The starting design is an 89-residue minibinder modelled against CC_1215, a UPF0178 protein from Caulobacter vibrioides. All structures and binding outcomes here are computed, not measured.

Target sequence: MVATLFIDADACPVKDEAYKVAARHGYKTFVVSNSWIRVPATPVIEQIVVDAGPDVADDWIAERCGPGDVVVTNDIPLADRVLKAGGAAVAPNGRVFSHDMIGSALASRSIGEHLRSMGEVTKGPAAFANADRSRFLQALDQLVVKAKRAAPR

Starting binder sequence: MARRLRLRLDDLEYEITYDDGIVTVSNGDEPVDLTVDEFFSFLVDIARKHRIKSPADFIYDVMSRMERELGLRDFRLRKEKGAVIVTFR

Structure prediction before any mutation:
């Protein structure tokens, strides 16, 4: 069983950092998106172009993720599914998902969706900074080390 | 003898040729030269613009024809339901 890094690539600014960590640890990488994203020319990194739809990329990832695997995503419902499947999830800003944090995050997202449906527009995420890249690199590396201990040999 | 691929969407017909990393696209007007990456982005854009139900199937079909009929070798494609898997060379 090959340890796998899945990148939910919609608006992911840290793909290069993720590639470096995956290469260091011998992880296969899937870059999953409904748009075209150039990835490095190597057999261990593949782009997965999925059909458009609210859950298509999430389903593709969650159906294939298990213990030893790591997912990079901002999508809280996907992170929840990944944790339930025994995998690990981290956001591009370096925030590692846990079951407790997901419960709180899902409640907050529902409030934001309700406000948007009432015509209010919340601001987008804060600009992504170099400190976020460093935090992500460190978090992902530590998470992969931990995930390797959980993976079958 | 240049080989050509014709792609018809609604009332538009595109004529596509490929040579040494450059994809040339024409619809009867001035041809436009694209890199392979730009051509992939073009396919995503026109699939969205024409509301194609499965962009993955569309991209797979067009790029498979590019490989077979025009000799494009930049990547390898595999198809799954609702997805196309791309490995770059």
């Amino acid at each position: 069983m090959v340890a796998t890094l899945f990148i939910d690539a919609d608006a992911c600014p840290v793909k290069d950092e993720a590639y470096k960590v995956a290469a260091r640890h011998g992880y296969k990488t899937f870059v999953v998106s409904n748009s075209w994203i150039r990835v490095p020319a190597t057999p261990v990194i593949e782009q997965i172009v999925v059909d458009a739809g609210p859950d298509v990329a999430d389903d593709w990832i969650a159906e294939r993720c298990g213990p030893g695997d790591v997912v990079v995503t901002n999508d809280i419902p996907l992170a929840d599914r990944v944790l339930k499947a025994g995998g690990a999830a981290v956001a591009p800003n370096g925030r590692v998902f846990s079951h407790d944090m997901i419960g709180s995050a899902l409640a907050s997202r529902s409030i934001g969706e309700h406000l948007r449906s009432m015509g209010e527009v919340t601001k987008g995420p804060a600009a992504f900074a170099n400190a976020d890249r460093s935090r992500f690199l460190q978090a992902l590396d530590q998470l992969v080390v931990k995930a390797k201990r959980a993976a079958p040999r | 003898m240049a080989r050509r691929l014709r792609l018809r969407l609604d009332d538009l017909e595109y004529e596509i040729t490929y040579d040494d990393g450059i994809v040339t696209v024409s619809n009867g007007d001035e041809p436009v030269d694209l890199t392979v990456d730009e051509f992939f982005s073009f396919l995503v854009d026109i699939a969205r613009k024409h509301r194609i139900k499965s962009p993955a199937d569309f991209i797979y079909d067009v790029m498979s024809r590019m490989e077979r009929e025009l000799g494009l070798r930049d990547f390898r494609l595999r198809k799954e339901k609702g997805a196309v898997i791309v490995t770059f060379r």

The binder's sixth strand pairs with a target strand through backbone hydrogen bonds, V84 to target V49 and V86 to target Q47. At one end, the binder's D37, F40 and F88 meet the target loop carrying W36 and R38. At the other, the start of its second helix meets target D51. Binder R78 and E80 form salt bridges with target E46 and R64, respectively. Each variant is compared with its parent, the best design up to that point.

Q: True or false: D37→L/F88→Y is predicted to strengthen binding to the target.

A: False; predicted binding gets much weaker, and the parent stays. Binder D37, in the first helix, forms a salt bridge with target R38 that leucine cannot make. Tyrosine adds a hydroxyl to the ring lying against target W36, R38, V39 and A41. The variant cannot be placed reliably, so either mutation could be responsible.

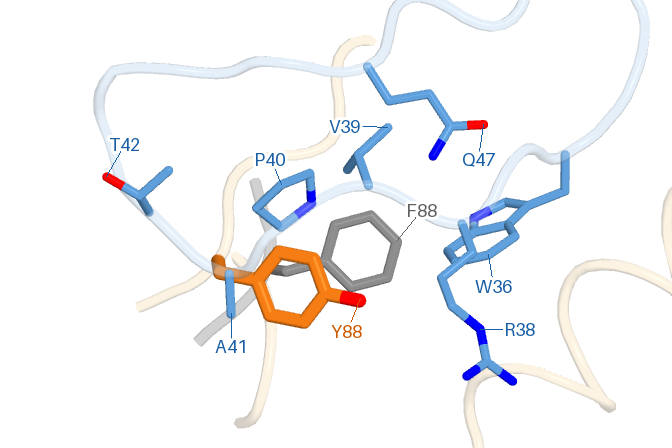
F88→Y near target W36, R38, V39 and A41, with the old side chain gray, the new one orange and target residues blue. Here and below, any dashes link polar atoms that lie close in one sampled model; a bond that most other predictions lack is treated as absent in the text.

Q: Would ordering D37→G/A83→Q/F88→L give me a better predicted binder than I have now?

A: No, a far worse one by prediction, and it is dropped. Glycine removes the salt bridge to target R38 and tends to loosen helices. On the pairing strand, glutamine puts a polar group where alanine touches target V50, and leucine removes the aromatic ring beside target W36. All are plausible costs, but no dependable pose emerges to distinguish them.

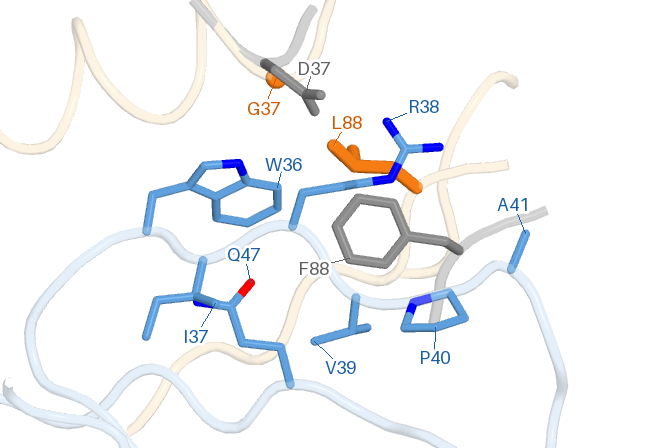
F88→L and D37→G laid onto the parent's pose, near target W36, R38, V39 and A41.

Q: Is predicted binding gained or reduced with I85→P?

A: Reduced, sharply, so the parent stands. Binder I85 rests against target E46 and I48, between the two valines that pair with the target's backbone. Proline lacks an amide hydrogen and fits poorly within a strand, so it probably distorts this pairing. The model finds no convincing placement for the variant.

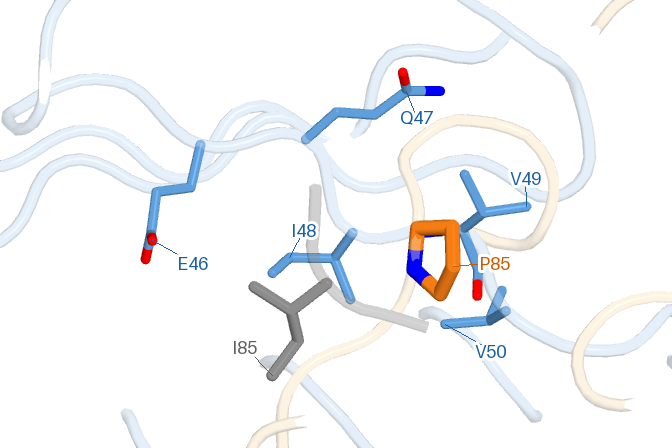
I85→P laid onto the parent's pose, beside the target strand from E46 to V50.

Q: Is the G82→R variant a weaker or stronger predicted partner for the target?

A: Much stronger, it appears, and it becomes the parent. In the loop before the pairing strand, binder G82 offers only a backbone hydrogen bond to target D51. Arginine keeps that bond and lays its side chain against target D51 and V56, which likely helps. Farther away, binder D37 gains a backbone hydrogen bond to target W36.

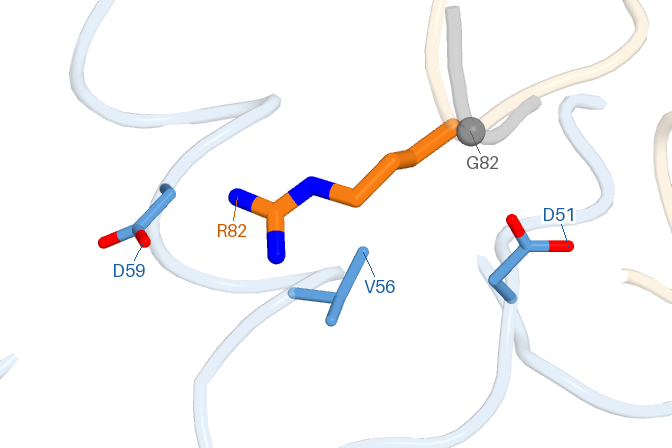
G82→R with target D51, V56 and D59.

Q: Does T87→I weaken the modelled interaction between the binder and the target?

A: Yes, it weakens the predicted interaction and is not kept. On the pairing strand, binder T87 touches target P43 and E46 and hydrogen-bonds to the latter. Isoleucine still touches E46 but loses both the bond and P43. A polar group seems to suit this spot beside a carboxylate better than extra hydrocarbon.

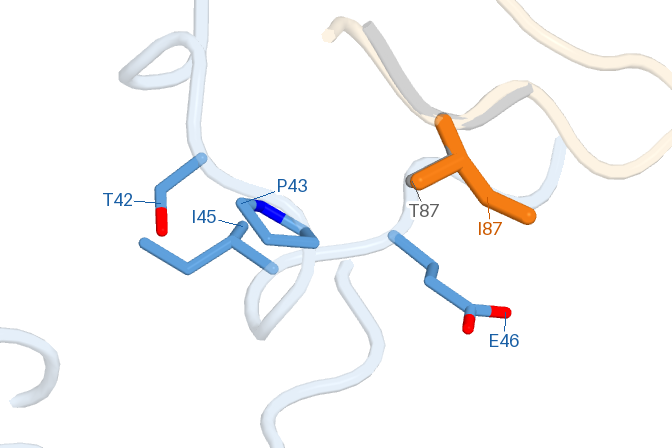
T87→I with target P43, I45 and E46.

Q: True or false: D37→N/P55→Q is predicted to strengthen binding to the target.

A: True, predicted binding improves greatly, and both mutations carry forward. Binder N37 gives up the salt bridge to target R38 but still lies against it and keeps its hydrogen bonds to target W36. At the start of the second helix, proline merely touches target D51. Glutamine bonds to D51 through its backbone and also reaches the backbone of target N34 and V50. These new bonds are an attractive explanation, though neither mutation is tested alone.

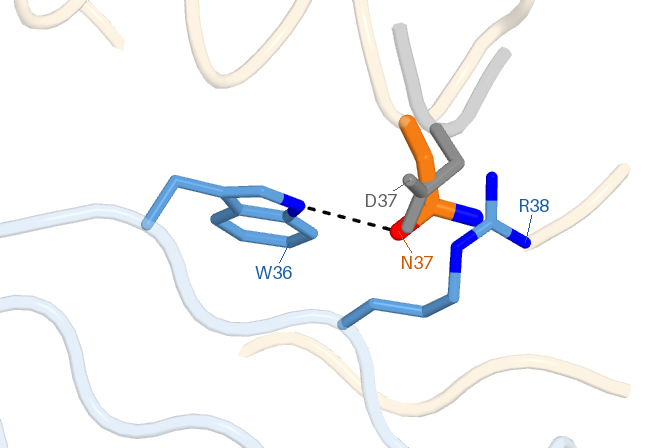
D37→N with target W36 and R38.

Q: Would ordering S26→R/T35→D/F88→W give me a better predicted binder than I have now?

A: Yes, a better binder by prediction, and this is the new parent. Binder position 35, in a loop, goes from no lasting contact to a salt bridge with target R38. Tryptophan at 88 covers target W36 and A41 as phenylalanine does, with a broader ring. Position 26, in the third strand, makes no stable target contact as either residue. The salt bridge and larger ring may both contribute.

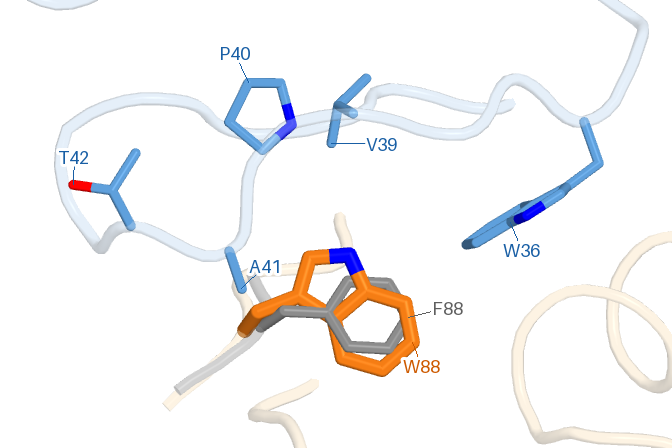
F88→W with target W36, V39, P40 and A41.

Q: Is predicted binding gained or reduced with E80→N/A83→W/I85→L?

A: Reduced by a wide margin, leaving the parent in place. In the binder's fifth strand, asparagine loses E80's hydrogen bond to target W60 and salt bridge to target R64. W83 spreads beyond target V50 onto I48 and W60, and L85 adds target F30, but binder R78 loses its bridge to target E46. The extra hydrophobic contact apparently fails to make up for the polar links, or the added bulk displaces them.

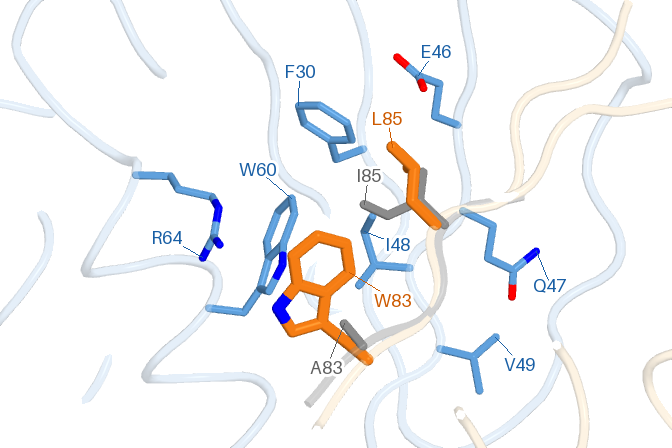
A83→W and I85→L with target F30, E46, I48, W60 and R64.

Q: Is the F40→M/R82→N/T87→R variant a weaker or stronger predicted partner for the target?

A: Apparently neither, so the parent is retained. Binder M40, in the first helix, touches target W36 as phenylalanine does. N82 keeps its backbone bond and packing with target D51 but no longer reaches V56. R87 preserves contact with target P43 and E46 and turns the hydrogen bond to E46 into a salt bridge, consistent with a polar preference there. Small gains and losses could be cancelling.

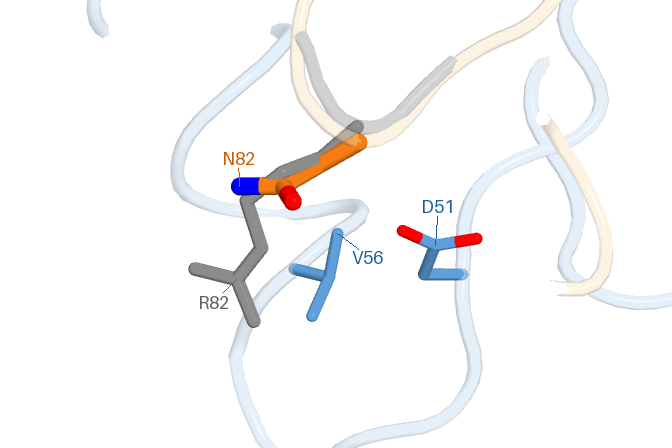
R82→N with target D51 and V56.

Q: Does Q55→A/R78→E weaken the modelled interaction between the binder and the target?

A: Yes, the predicted interaction weakens, and the variant is set aside. Binder A55 keeps the backbone bond to target D51 but has no side-chain amide to reach target N34 and V50. In the fifth strand, E78 loses the salt bridge to target E46 and brings a like charge near it. Binder N37 also loses its backbone bond to target W36. Either mutation could account for the decline.

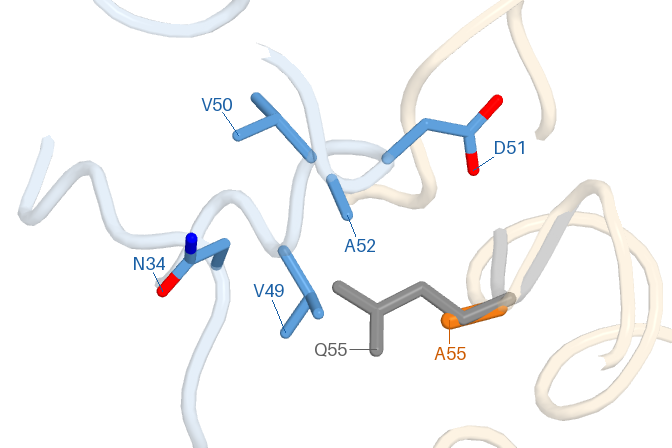
Q55→A with target N34, V50 and D51.

Q: True or false: N37→F/F40→R/R82→Y is predicted to strengthen binding to the target.

A: False; predicted binding falls steeply, and nothing carries forward. Binder F37 still touches target R38 but loses the hydrogen bonds to W36. R40 sets a charged group against target W36, from which binder S41 and W88 pull away. Y82 holds only the backbone bond to target D51. The damage may lie at either end of the interface, or both.

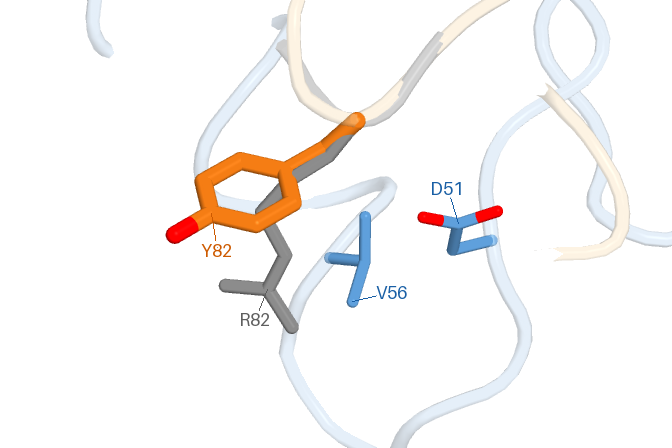
R82→Y with target D51 and V56.

Q: Would ordering F40→Y/A56→E/I59→V give me a better predicted binder than I have now?

A: No, it is predicted to be far worse, and the parent remains. Binder Y40 stays on target W36 and adds hydrogen bonds to target Q47 and the I37 backbone. In the second helix, E56 loses alanine's backbone bond to target D51, perhaps through charge repulsion. It now touches W36, as does V59, replacing an isoleucine that only grazes target V49. Binder D35 and N37 lose their polar links to target R38 and W36, suggesting a shifted pose that costs more than it gains.

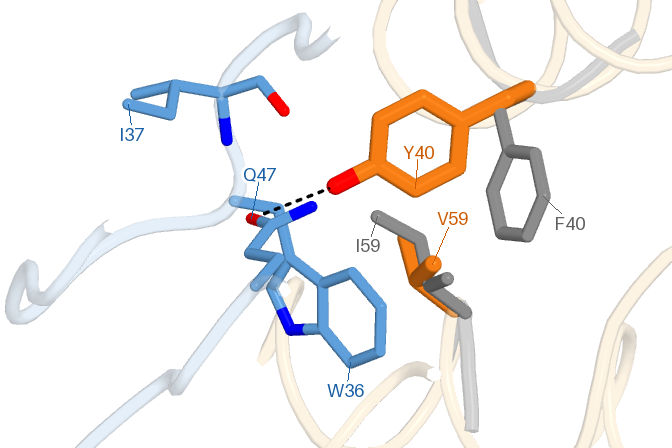
F40→Y and I59→V near target W36, I37 and Q47, with the parent laid onto the new pose.

Q: Is predicted binding gained or reduced with R82→K?

A: Neither; it is essentially unchanged, so arginine stays. Lysine reproduces the binder's backbone bond to target D51 and its packing against D51 and V56. Both side chains are long, flexible and positive, and arginine's particular head group seems dispensable.

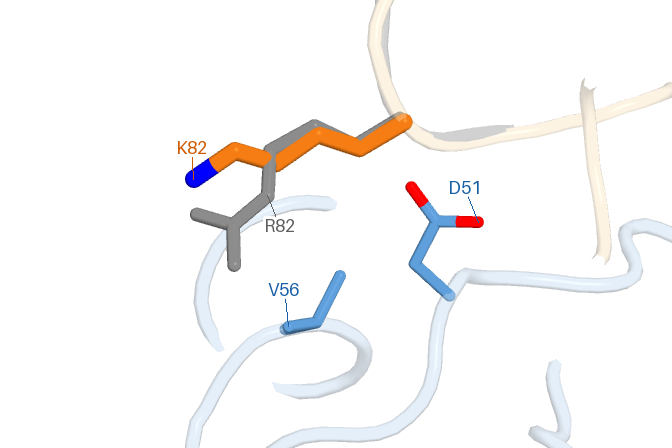
R82→K with target D51 and V56.

Q: Is the D35→E/Q55→M/A56→F variant a weaker or stronger predicted partner for the target?

A: Much weaker, it appears, and it is discarded. Binder E35 keeps the salt bridge to target R38, but M55 loses all of glutamine's hydrogen bonds. F56 presses against target V50 and D51 in place of alanine's backbone bond, and binder N37 loses its bonds to target W36. Hydrophobic bulk probably suits this polar end of the helix poorly.

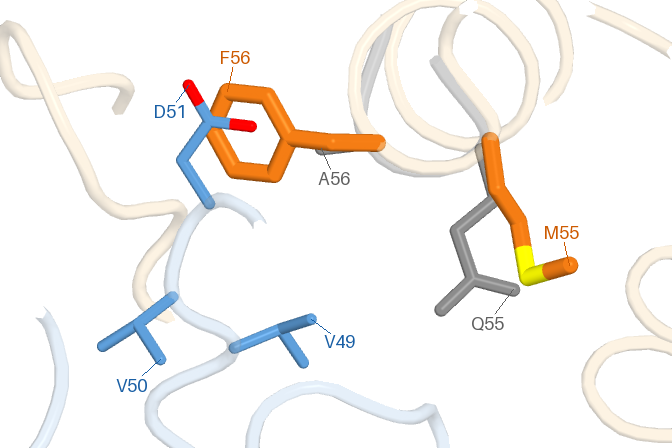
Q55→M and A56→F near target V49, V50 and D51, with the parent laid onto the new pose.

Q: Does F40→M weaken the modelled interaction between the binder and the target?

A: No, the predicted interaction is essentially unaffected, and the parent keeps phenylalanine. Methionine still lies against target W36. Binder F75 gains contact with that tryptophan, while S41 and W88 lose theirs and N37 loses its backbone bond to it. The same rearrangement accompanies F40→M/R82→N/T87→R, suggesting that W36 accepts more than one hydrophobic surrounding.

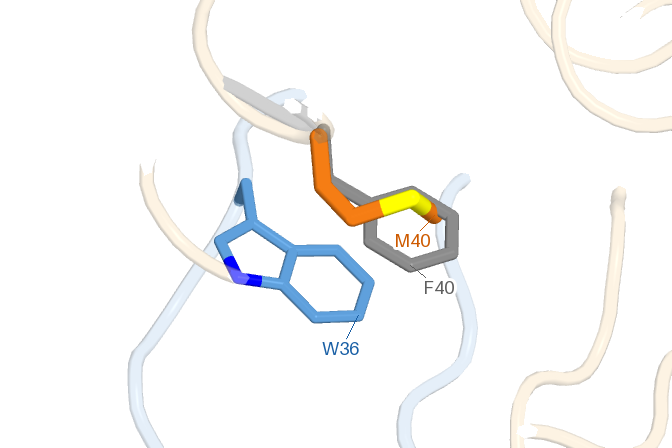
F40→M with target W36.

Q: True or false: E38→L/F40→N is predicted to strengthen binding to the target.

A: False; predicted binding gets weaker, so the parent stands. In the first helix, binder E38 only brushes target R38, and leucine makes no lasting contact. N40 still touches target W36 but is small and polar. Binder N37 loses its backbone bond to W36, and T87 leaves target P43. Poorer cover for the tryptophan may be the cause, though removing a negative charge near R38 could also matter.

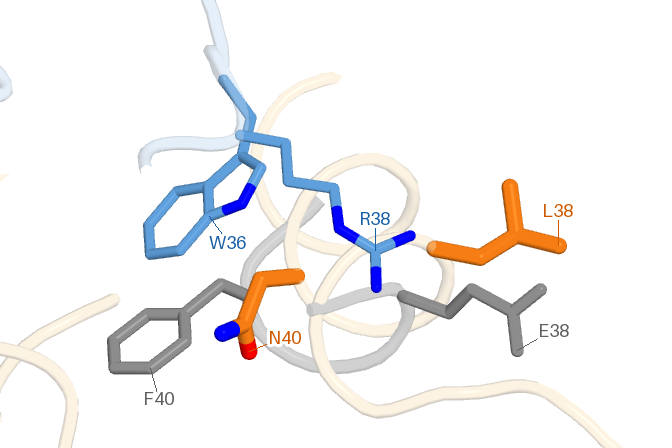
F40→N and E38→L with target W36 and R38.

The best design overall carries S26→R/T35→D/D37→N/P55→Q/G82→R/F88→W. It is predicted to bind far better than the starting design, and its interface is modelled with confidence.

Final binder sequence: MARRLRLRLDDLEYEITYDDGIVTVRNGDEPVDLDVNEFFSFLVDIARKHRIKSQADFIYDVMSRMERELGLRDFRLRKEKRAVIVTWR

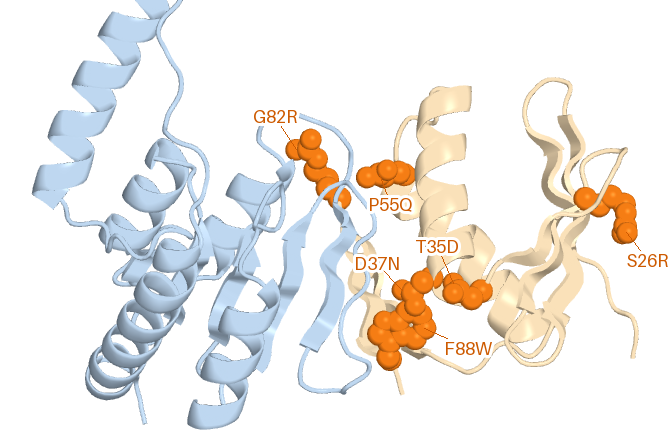
The final complex, with the target pale blue, the binder pale orange and side chains that differ from the start as orange spheres.

For this target, the predictions favor an intact binder strand from 83 to 88, paired with target Q47 and V49 and free of proline. Around target W36, they favor phenylalanine or methionine at binder position 40, a large aromatic such as tryptophan at 88 and a hydrogen-bonding residue such as asparagine at 37, with aspartate at 35 to meet target R38. Near target D51, they favor glutamine at binder position 55, a small residue at 56 and arginine or lysine at 82, where asparagine may also serve. Binder R78 and a polar residue at 87 suit target E46, while binder E80 suits target W60 and R64.

Many of these preferences rest on combined mutations and remain tentative. The predictions generally disfavor polar replacements at binder position 40, bulk at 56 or 83, and trading hydrogen bonds or salt bridges for extra hydrophobic contact.